Minibinder variants against a Planctomycetota acyl-CoA thioesterase

The target is an acyl-CoA thioesterase from a Planctomycetota bacterium. Its site is a patch of beta strands and neighbouring loops, where a 90-residue helical minibinder docks. Every structure and binding outcome here comes from computed models, not from measurement.

Target sequence: MVANDRTDLVALPMSHHHTTTRRVEFADTDMAGIVHFSRFFLWMEQAEHDFLESHGLTVVFEDEGFRHGFPRVGASCDYLAPARYRDILAISVILESVGKSSLKYIFRFHVNETPVAVGRLATCLCRLDDTGMHSIPLPGWMRSRLPDTAG

Starting binder: MDEELRRFVEELFEELKEAQKRGEIRLDPSNDDESIAGEIIWQFGLHHNRRFGSKYSKEERKEAREELLRRVGEEFGLSDERVKRLLKRL

Computed backbone of the complex, before any changes:
């Protein structure tokens, strides 16, 4: 168990709970007025982007003359309760872990105090060049901008 | 609140203490108010809904969440002023 929240990167502690909200619109719902299950994946992506931007990062960038990105290597969502047209859905992003090249996220969706869903994303930092897409270690400047993980 | 709900709050509080020890959540002063309140709302809602469904009113659930927060504050050393602020977020 990692007990030390202070890292060698000398970064100020940030909340591991980054919360955003979204109102459920008609286009998000099915014939019963309940959010279609697939919408949660788009909302996880949007919340991931908001999280990165709040820490001075972007999901796509250029460094050393190469394009970089965070392709998804895994995504899942477990559904606990329905969300309905016009609900205000709160989305909490939790940085579960920072690996050598990877970021893993937990997304908690709720309406007021009612849990709606739990999502997970795993991404990997990759550089794109002539020969393809290659995973690379997260550089120190990037690690320094990320908050302490949940563990 | 009734005895069953009080016992639930006690049991959940003990589970949160163990989760903190394992590093799975962070409810101590090093975390911010948004994160602490968010965790309490989430853990309460998850465990309460599974066990009781809609048995208790909104006001009864709010009272129980507030009691849970007070126990957390006492256990992990949150200041009285901070607990007062956090209560407004529940």
């Amino acid at each position: 168990m990692v007990a030390n929240d202070r890292t060698d990167l000398v970064a100020l502690p940030m909340s591991h709970h980054h919360t955003t909200t979204r109102r459920v619109e008609f286009a998000d719902t099915d014939m019963a007025g309940i959010v279609h299950f697939s919408r949660f994946f788009l909302w996880m992506e949007q919340a991931e982007h908001d999280f990165l931007e709040s820490h001075g990062l972007t999901v796509v960038f250029e460094d050393e003359g190469f394009r970089h990105g965070f392709p998804r290597v895994g995504a899942s969502c477990d559904y606990l309760a329905p969300a309905r047209y016009r609900d205000i859905l709160a989305i909490s992003v939790i940085l579960e872990s920072v690996g050598k090249s990877s970021l893993k996220y937990i997304f908690r969706f709720h309406v007021n105090e009612t849990p709606v869903a739990v999502g997970r994303l795993a991404t990997c930092l990759c550089r794109l060049d002539d020969t393809g897409m290659h995973s690379i270690p997260l550089p120190g400047w990037m690690r320094s901008r990320l908050p302490d993980t949940a563990g | 609140m009734d005895e069953e709900l009080r016992r639930f709050v006690e049991e959940l509080f003990e589970e949160l203490k163990e989760a903190q020890k394992r590093g799975e959540i962070r409810l101590d002063p090093s975390n911010d108010d948004e994160s602490i309140a968010g965790e309490i709302i989430w853990q309460f809602g998850l465990h309460h809904n599974r066990r009781f469904g809609s048995k208790y009113s909104k006001e009864e659930r709010k009272e129980a969440r507030e009691e849970l927060l007070r126990r957390v504050g006492e256990e992990f050393g949150l200041s009285d002023e901070r607990v007062k602020r956090l209560l407004k977020r529940l």

At the start, binder helix 2 supplies most of the interface. Its W42 lies against target L80, R108, H110, P115 and V118, while its E34 and S35 hydrogen-bond to target T19 and S15, respectively. Binder E39 forms a salt bridge with target R108, and binder I41 and R61 both meet target E113. Each variant is built on the template, the best design so far, and its swaps carry forward only if it improves on that design.

1. The binder carrying W42->V is predicted to underperform the template in binding the target. The helix 2 tryptophan spreads its ring across the patch around target L80, H110 and P115, and with valine no reliable docking emerges. A small branched side chain probably cannot cover that surface.

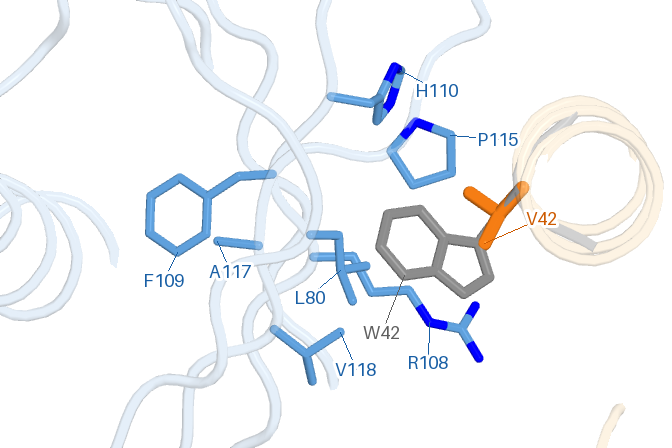
W42->V, with the old side chain in gray, the new one in orange, and target residues including L80, H110 and P115 in blue. Dashes in these pictures mark polar contacts in a single prediction; the text goes by what most predictions agree on, which may be fewer bonds.

2. N31->Q is worth a look because it doesn't move predicted binding. This loop asparagine grazes target S15, and glutamine grazes target M14 as well. The binder shifts, bringing its R26 against target P13, but with no net benefit the swap is not kept.

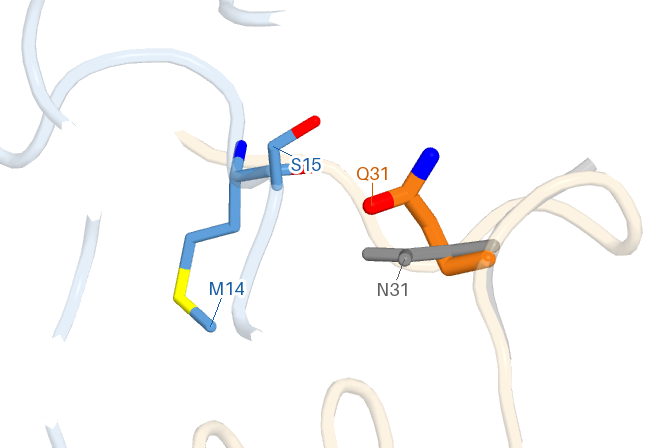
N31->Q beside target M14 and S15.

3. The binder with A37->L/R61->S is expected to bind less avidly than the template. Binder A37, in helix 2, has no consistent partner, whereas R61, in helix 3, pairs with target E113. The variant has no well-defined placement. Losing the salt bridge is a plausible cause, though the bulkier leucine may also contribute.

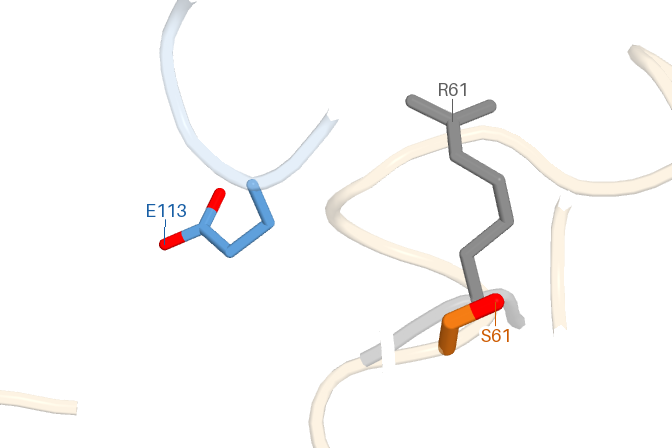
R61->S beside target E113.

4. E34->T/E39->D/Q43->M yields a binder predicted to grip the target less firmly than the template. These helix 2 positions originally offer a hydrogen bond to target T19, a salt bridge to target R108 and a light touch on that same arginine. The variant does not dock convincingly. Aspartate keeps the charge but may lack the reach, although the three effects cannot be separated.

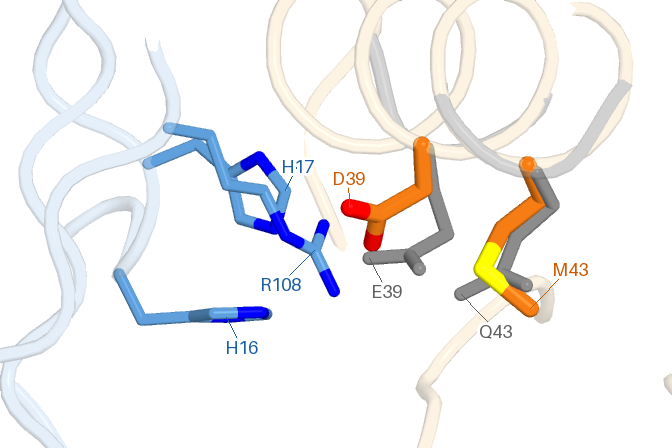
E39->D/Q43->M with target H16, H17 and R108.

5. Engineered into the template, E24->Q/R26->E loosens modelled binding. Both are binder loop positions: E24 has no stable contact, and R26 only brushes target M14. Removing one charge and reversing another leaves the docking uncertain, which these sparse contacts do not explain.

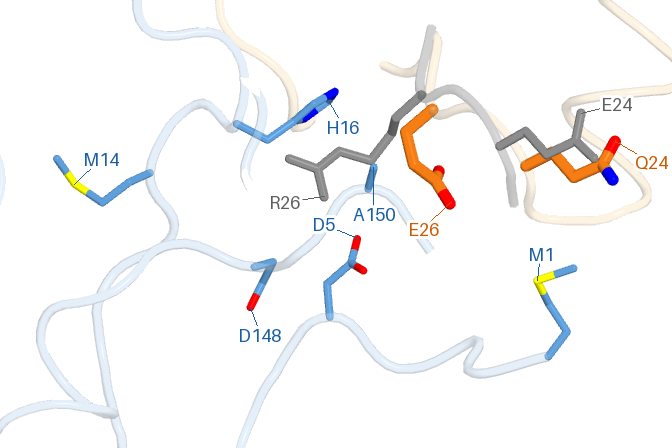
E24->Q/R26->E with target residues including M14, H16 and D148.

6. When G38->N is applied, contact with the target is predicted to strengthen. The helix 2 glycine makes no lasting contact, while asparagine just reaches target strand residues T19 and S92. A modest polar side chain may fill a gap there, though such light contacts are thin evidence. This variant becomes the template.

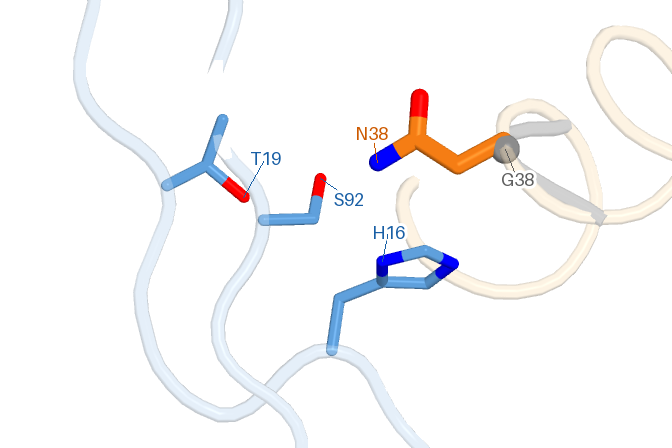
G38->N with target H16, T19 and S92.

7. Carrying E34->T/N38->Q/E39->Q, the binder falls far short of the template in predicted binding. In the template, binder E34 skims target T19, binder N38 skims target T19 and S92, and binder E39 pairs with target R108. No dependable complex forms after the swaps. Neutralizing the salt bridge or lengthening the amide at position 38 could each be responsible.

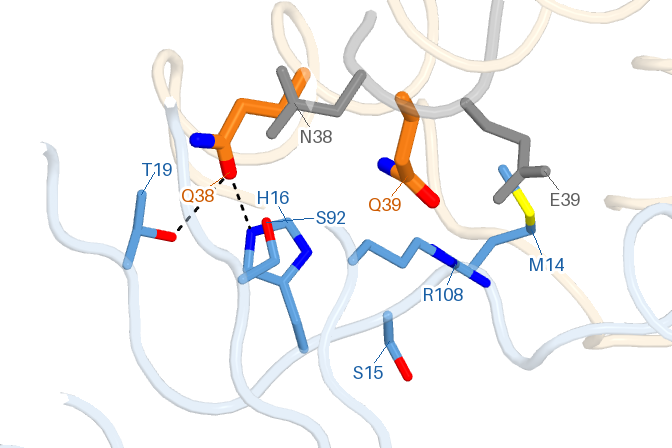
N38->Q/E39->Q with target residues including T19, S92 and R108.

8. K21->E/I25->V leaves computed binding about where it was. Binder position 21, in helix 1, has no regular target partner with either charge. In the loop, valine picks up a faint contact with target M14 that isoleucine lacks. Both positions appear peripheral in this arrangement, and the template stays.

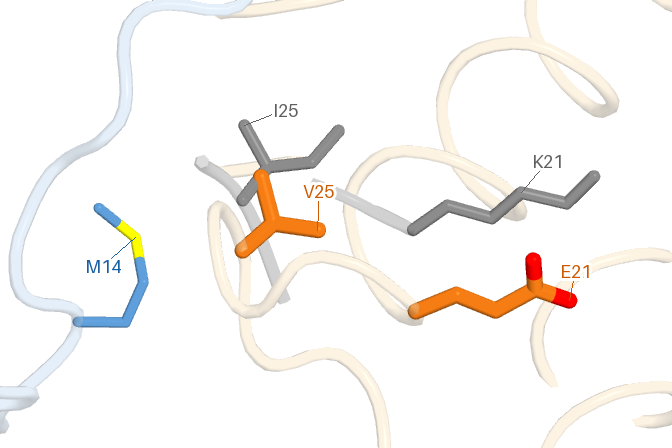
K21->E/I25->V with target M14.

9. The binder with W42->Y/N49->Y is expected to bind far less avidly than the template. Binder W42 covers the patch around target L80 and H110, while N49, further along helix 2, only skirts target T114 and P115. The variant cannot be placed with confidence. Tyrosine may be a poor substitute for the broader indole, but the added ring at position 49 could also interfere.

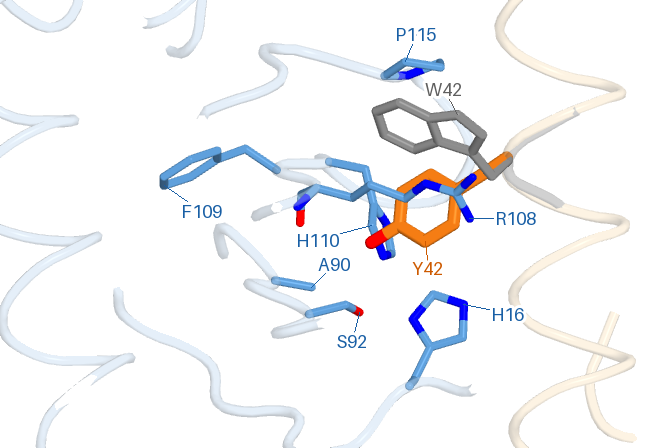
W42->Y with target residues including R108, H110 and P115.

10. E15->Y/I25->V/L46->V yields a binder modelled to grip the target more firmly. In helix 1, an unengaged glutamate becomes a tyrosine that rests on target M1 and L9 and hydrogen-bonds to target D8. Binder V25 newly brushes target L9 and V10. In helix 2, V46 sits against target D8 and P115, where leucine only grazed target L80 and P115. The binder shifts, and its F8, L12 and H47 gather on target M1. Engaging the target's N-terminal stretch with nonpolar surface likely helps, though no single swap can be credited. All three enter the template.

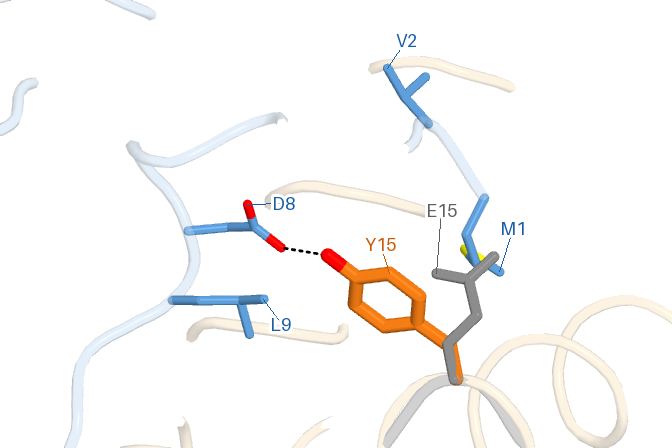
E15->Y with target M1, V2, D8 and L9.

11. Built into this template, V25->W/E39->K/R51->K sharply loosens predicted binding. Binder V25 lightly touches target L9 and V10, binder R51 in helix 2 lightly touches target M1, and binder E39 pairs with target R108. The variant finds no clear docking. Lysine facing arginine suggests charge repulsion, and the large loop tryptophan may add crowding.

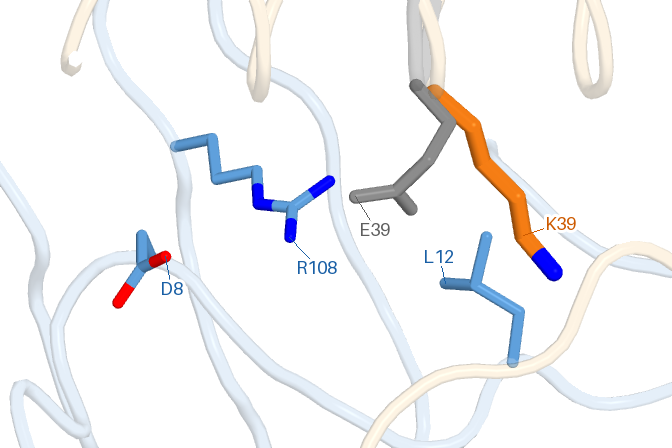
E39->K with target D8, L12 and R108.

12. With Y15->M/R26->I/H47->W applied, contact with the target is expected to weaken. Binder positions 15 and 47 still lie against target M1, but both lose their hydrogen bonds to target D8, and position 15 also lets go of target L9. In the loop, isoleucine trades arginine's hydrogen bond to the target P13 backbone for packing against target M14 and H17. The new packing apparently does not repay the lost polar interactions.

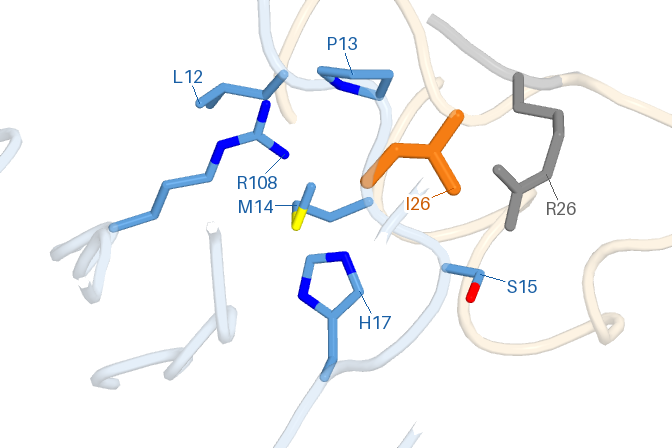
R26->I with target residues including P13, M14 and H17.

13. The binder carrying G45->A is predicted to underperform the template by a wide margin. This helix 2 glycine just meets target E113 and P115, and with alanine no trustworthy placement remains. Since only a methyl group is added, the helix probably passes too close to the target to admit a side chain.

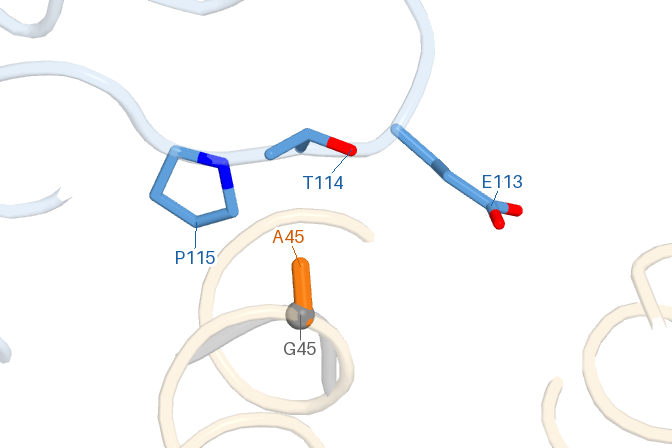
G45->A with target E113, T114 and P115.

14. D32->I/I41->K/V46->L merits a look because it severely impairs modelled binding. Binder loop residue D32 grazes target S15, binder I41 leans on target E113, and binder V46 on target D8 and P115. Docking becomes unreliable, even though lysine could in principle pair with the glutamate. Disrupted helix 2 packing is one possible reason, but earlier templates accommodate L46, and the swaps are not isolated.

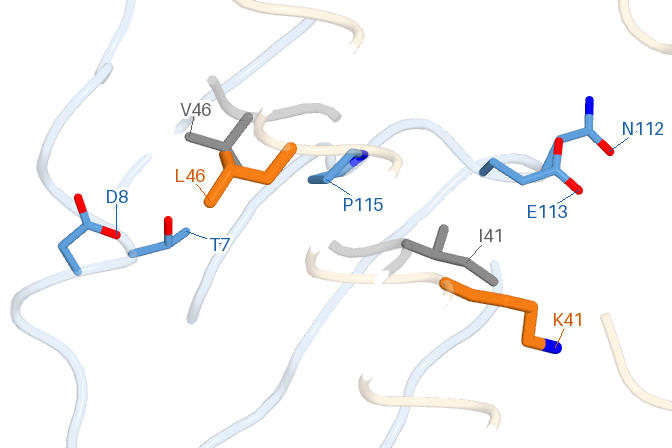
I41->K/V46->L with target residues including D8, E113 and P115.

15. The binder with D32->F is predicted to bind less avidly than the template. The loop aspartate's slight contact with target S15 gives way to a phenyl ring against target H16. The contacts alone do not account for the decline; aspartate may help shape the loop leading into helix 2.

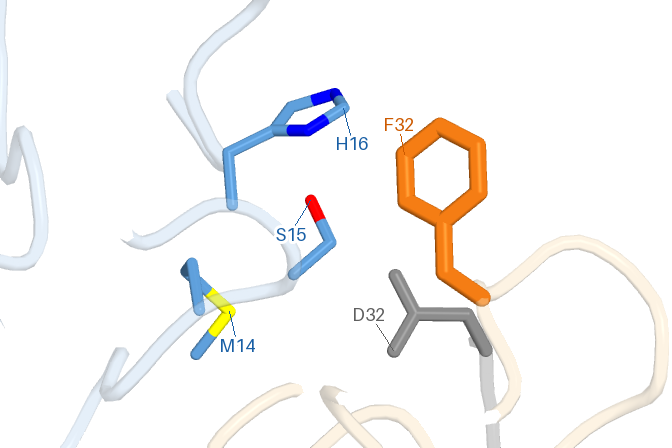
D32->F with target M14, S15 and H16.

16. E34->T/Q43->M yields a binder predicted to grip the target far more firmly. Threonine settles against target T19, which glutamate only skims in the template. Methionine exchanges glutamine's hydrogen bond to the target D8 backbone for nonpolar contact with target L12 and P13. Binder E24 gains a backbone-to-backbone hydrogen bond with target M14, while binder E39 leaves target R108 for target S15 and the H16 backbone. A closer fit along this target loop plausibly explains the gain. Both swaps also appear in variant 4, so their effect seems to depend on keeping E39, on the intervening changes, or both. They join the template.

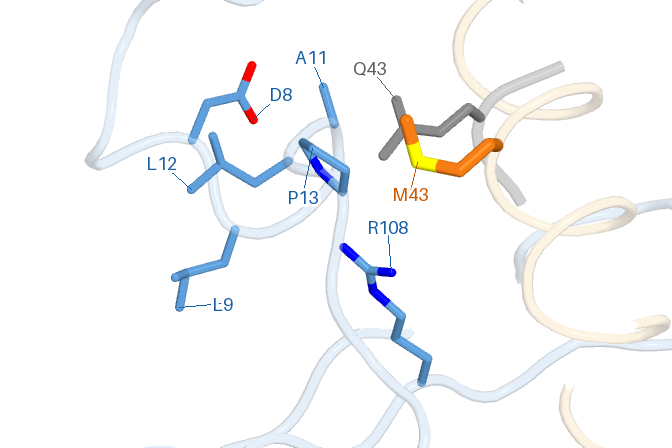
Q43->M with target residues including D8, L12 and P13.

The best design is variant 16, which carries E15->Y/I25->V/E34->T/G38->N/Q43->M/L46->V relative to the start. Its interface is confidently modelled, and its predicted binding is far better than the starting binder's.

Final binder: MDEELRRFVEELFEYLKEAQKRGEVRLDPSNDDTSIANEIIWMFGVHHNRRFGSKYSKEERKEAREELLRRVGEEFGLSDERVKRLLKRL

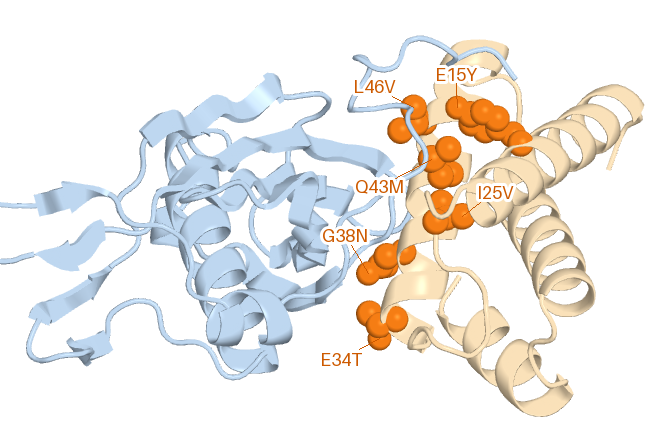
The whole final complex, with the target in pale blue, the binder in pale orange and side chains that differ from the start as orange spheres.

The predictions favor an interface centred on binder helix 2, with a broad tryptophan at position 42 covering target V10, L80, R108, H110, P115 and V118. Around it they favor a compact asparagine at 38, which ends up hydrogen-bonded to target H110, and glycine at 45. Supported as parts of combinations are binder T34 against target T19, a flexible nonpolar M43 against target L12 and P13, and a small branched V46 against target V10, A11 and P115.

They also favor engaging the target's N-terminal stretch, with an aromatic, hydrogen-bonding Y15 joining binder F8, L12 and H47 around target M1. Binder E24 and R50 offer complementary charges to target R6 and D8, while binder I41, R61 and R65 surround target E113. Glutamate is the safest choice at binder position 39: every variant replacing it fares worse, though always alongside other swaps, and its original salt bridge is absent from the best design. The predictions discourage shrinking binder W42, adding a side chain at G45, making D32 hydrophobic, and trading away the hydrogen bonds of Y15, R26 and H47 together for nonpolar packing.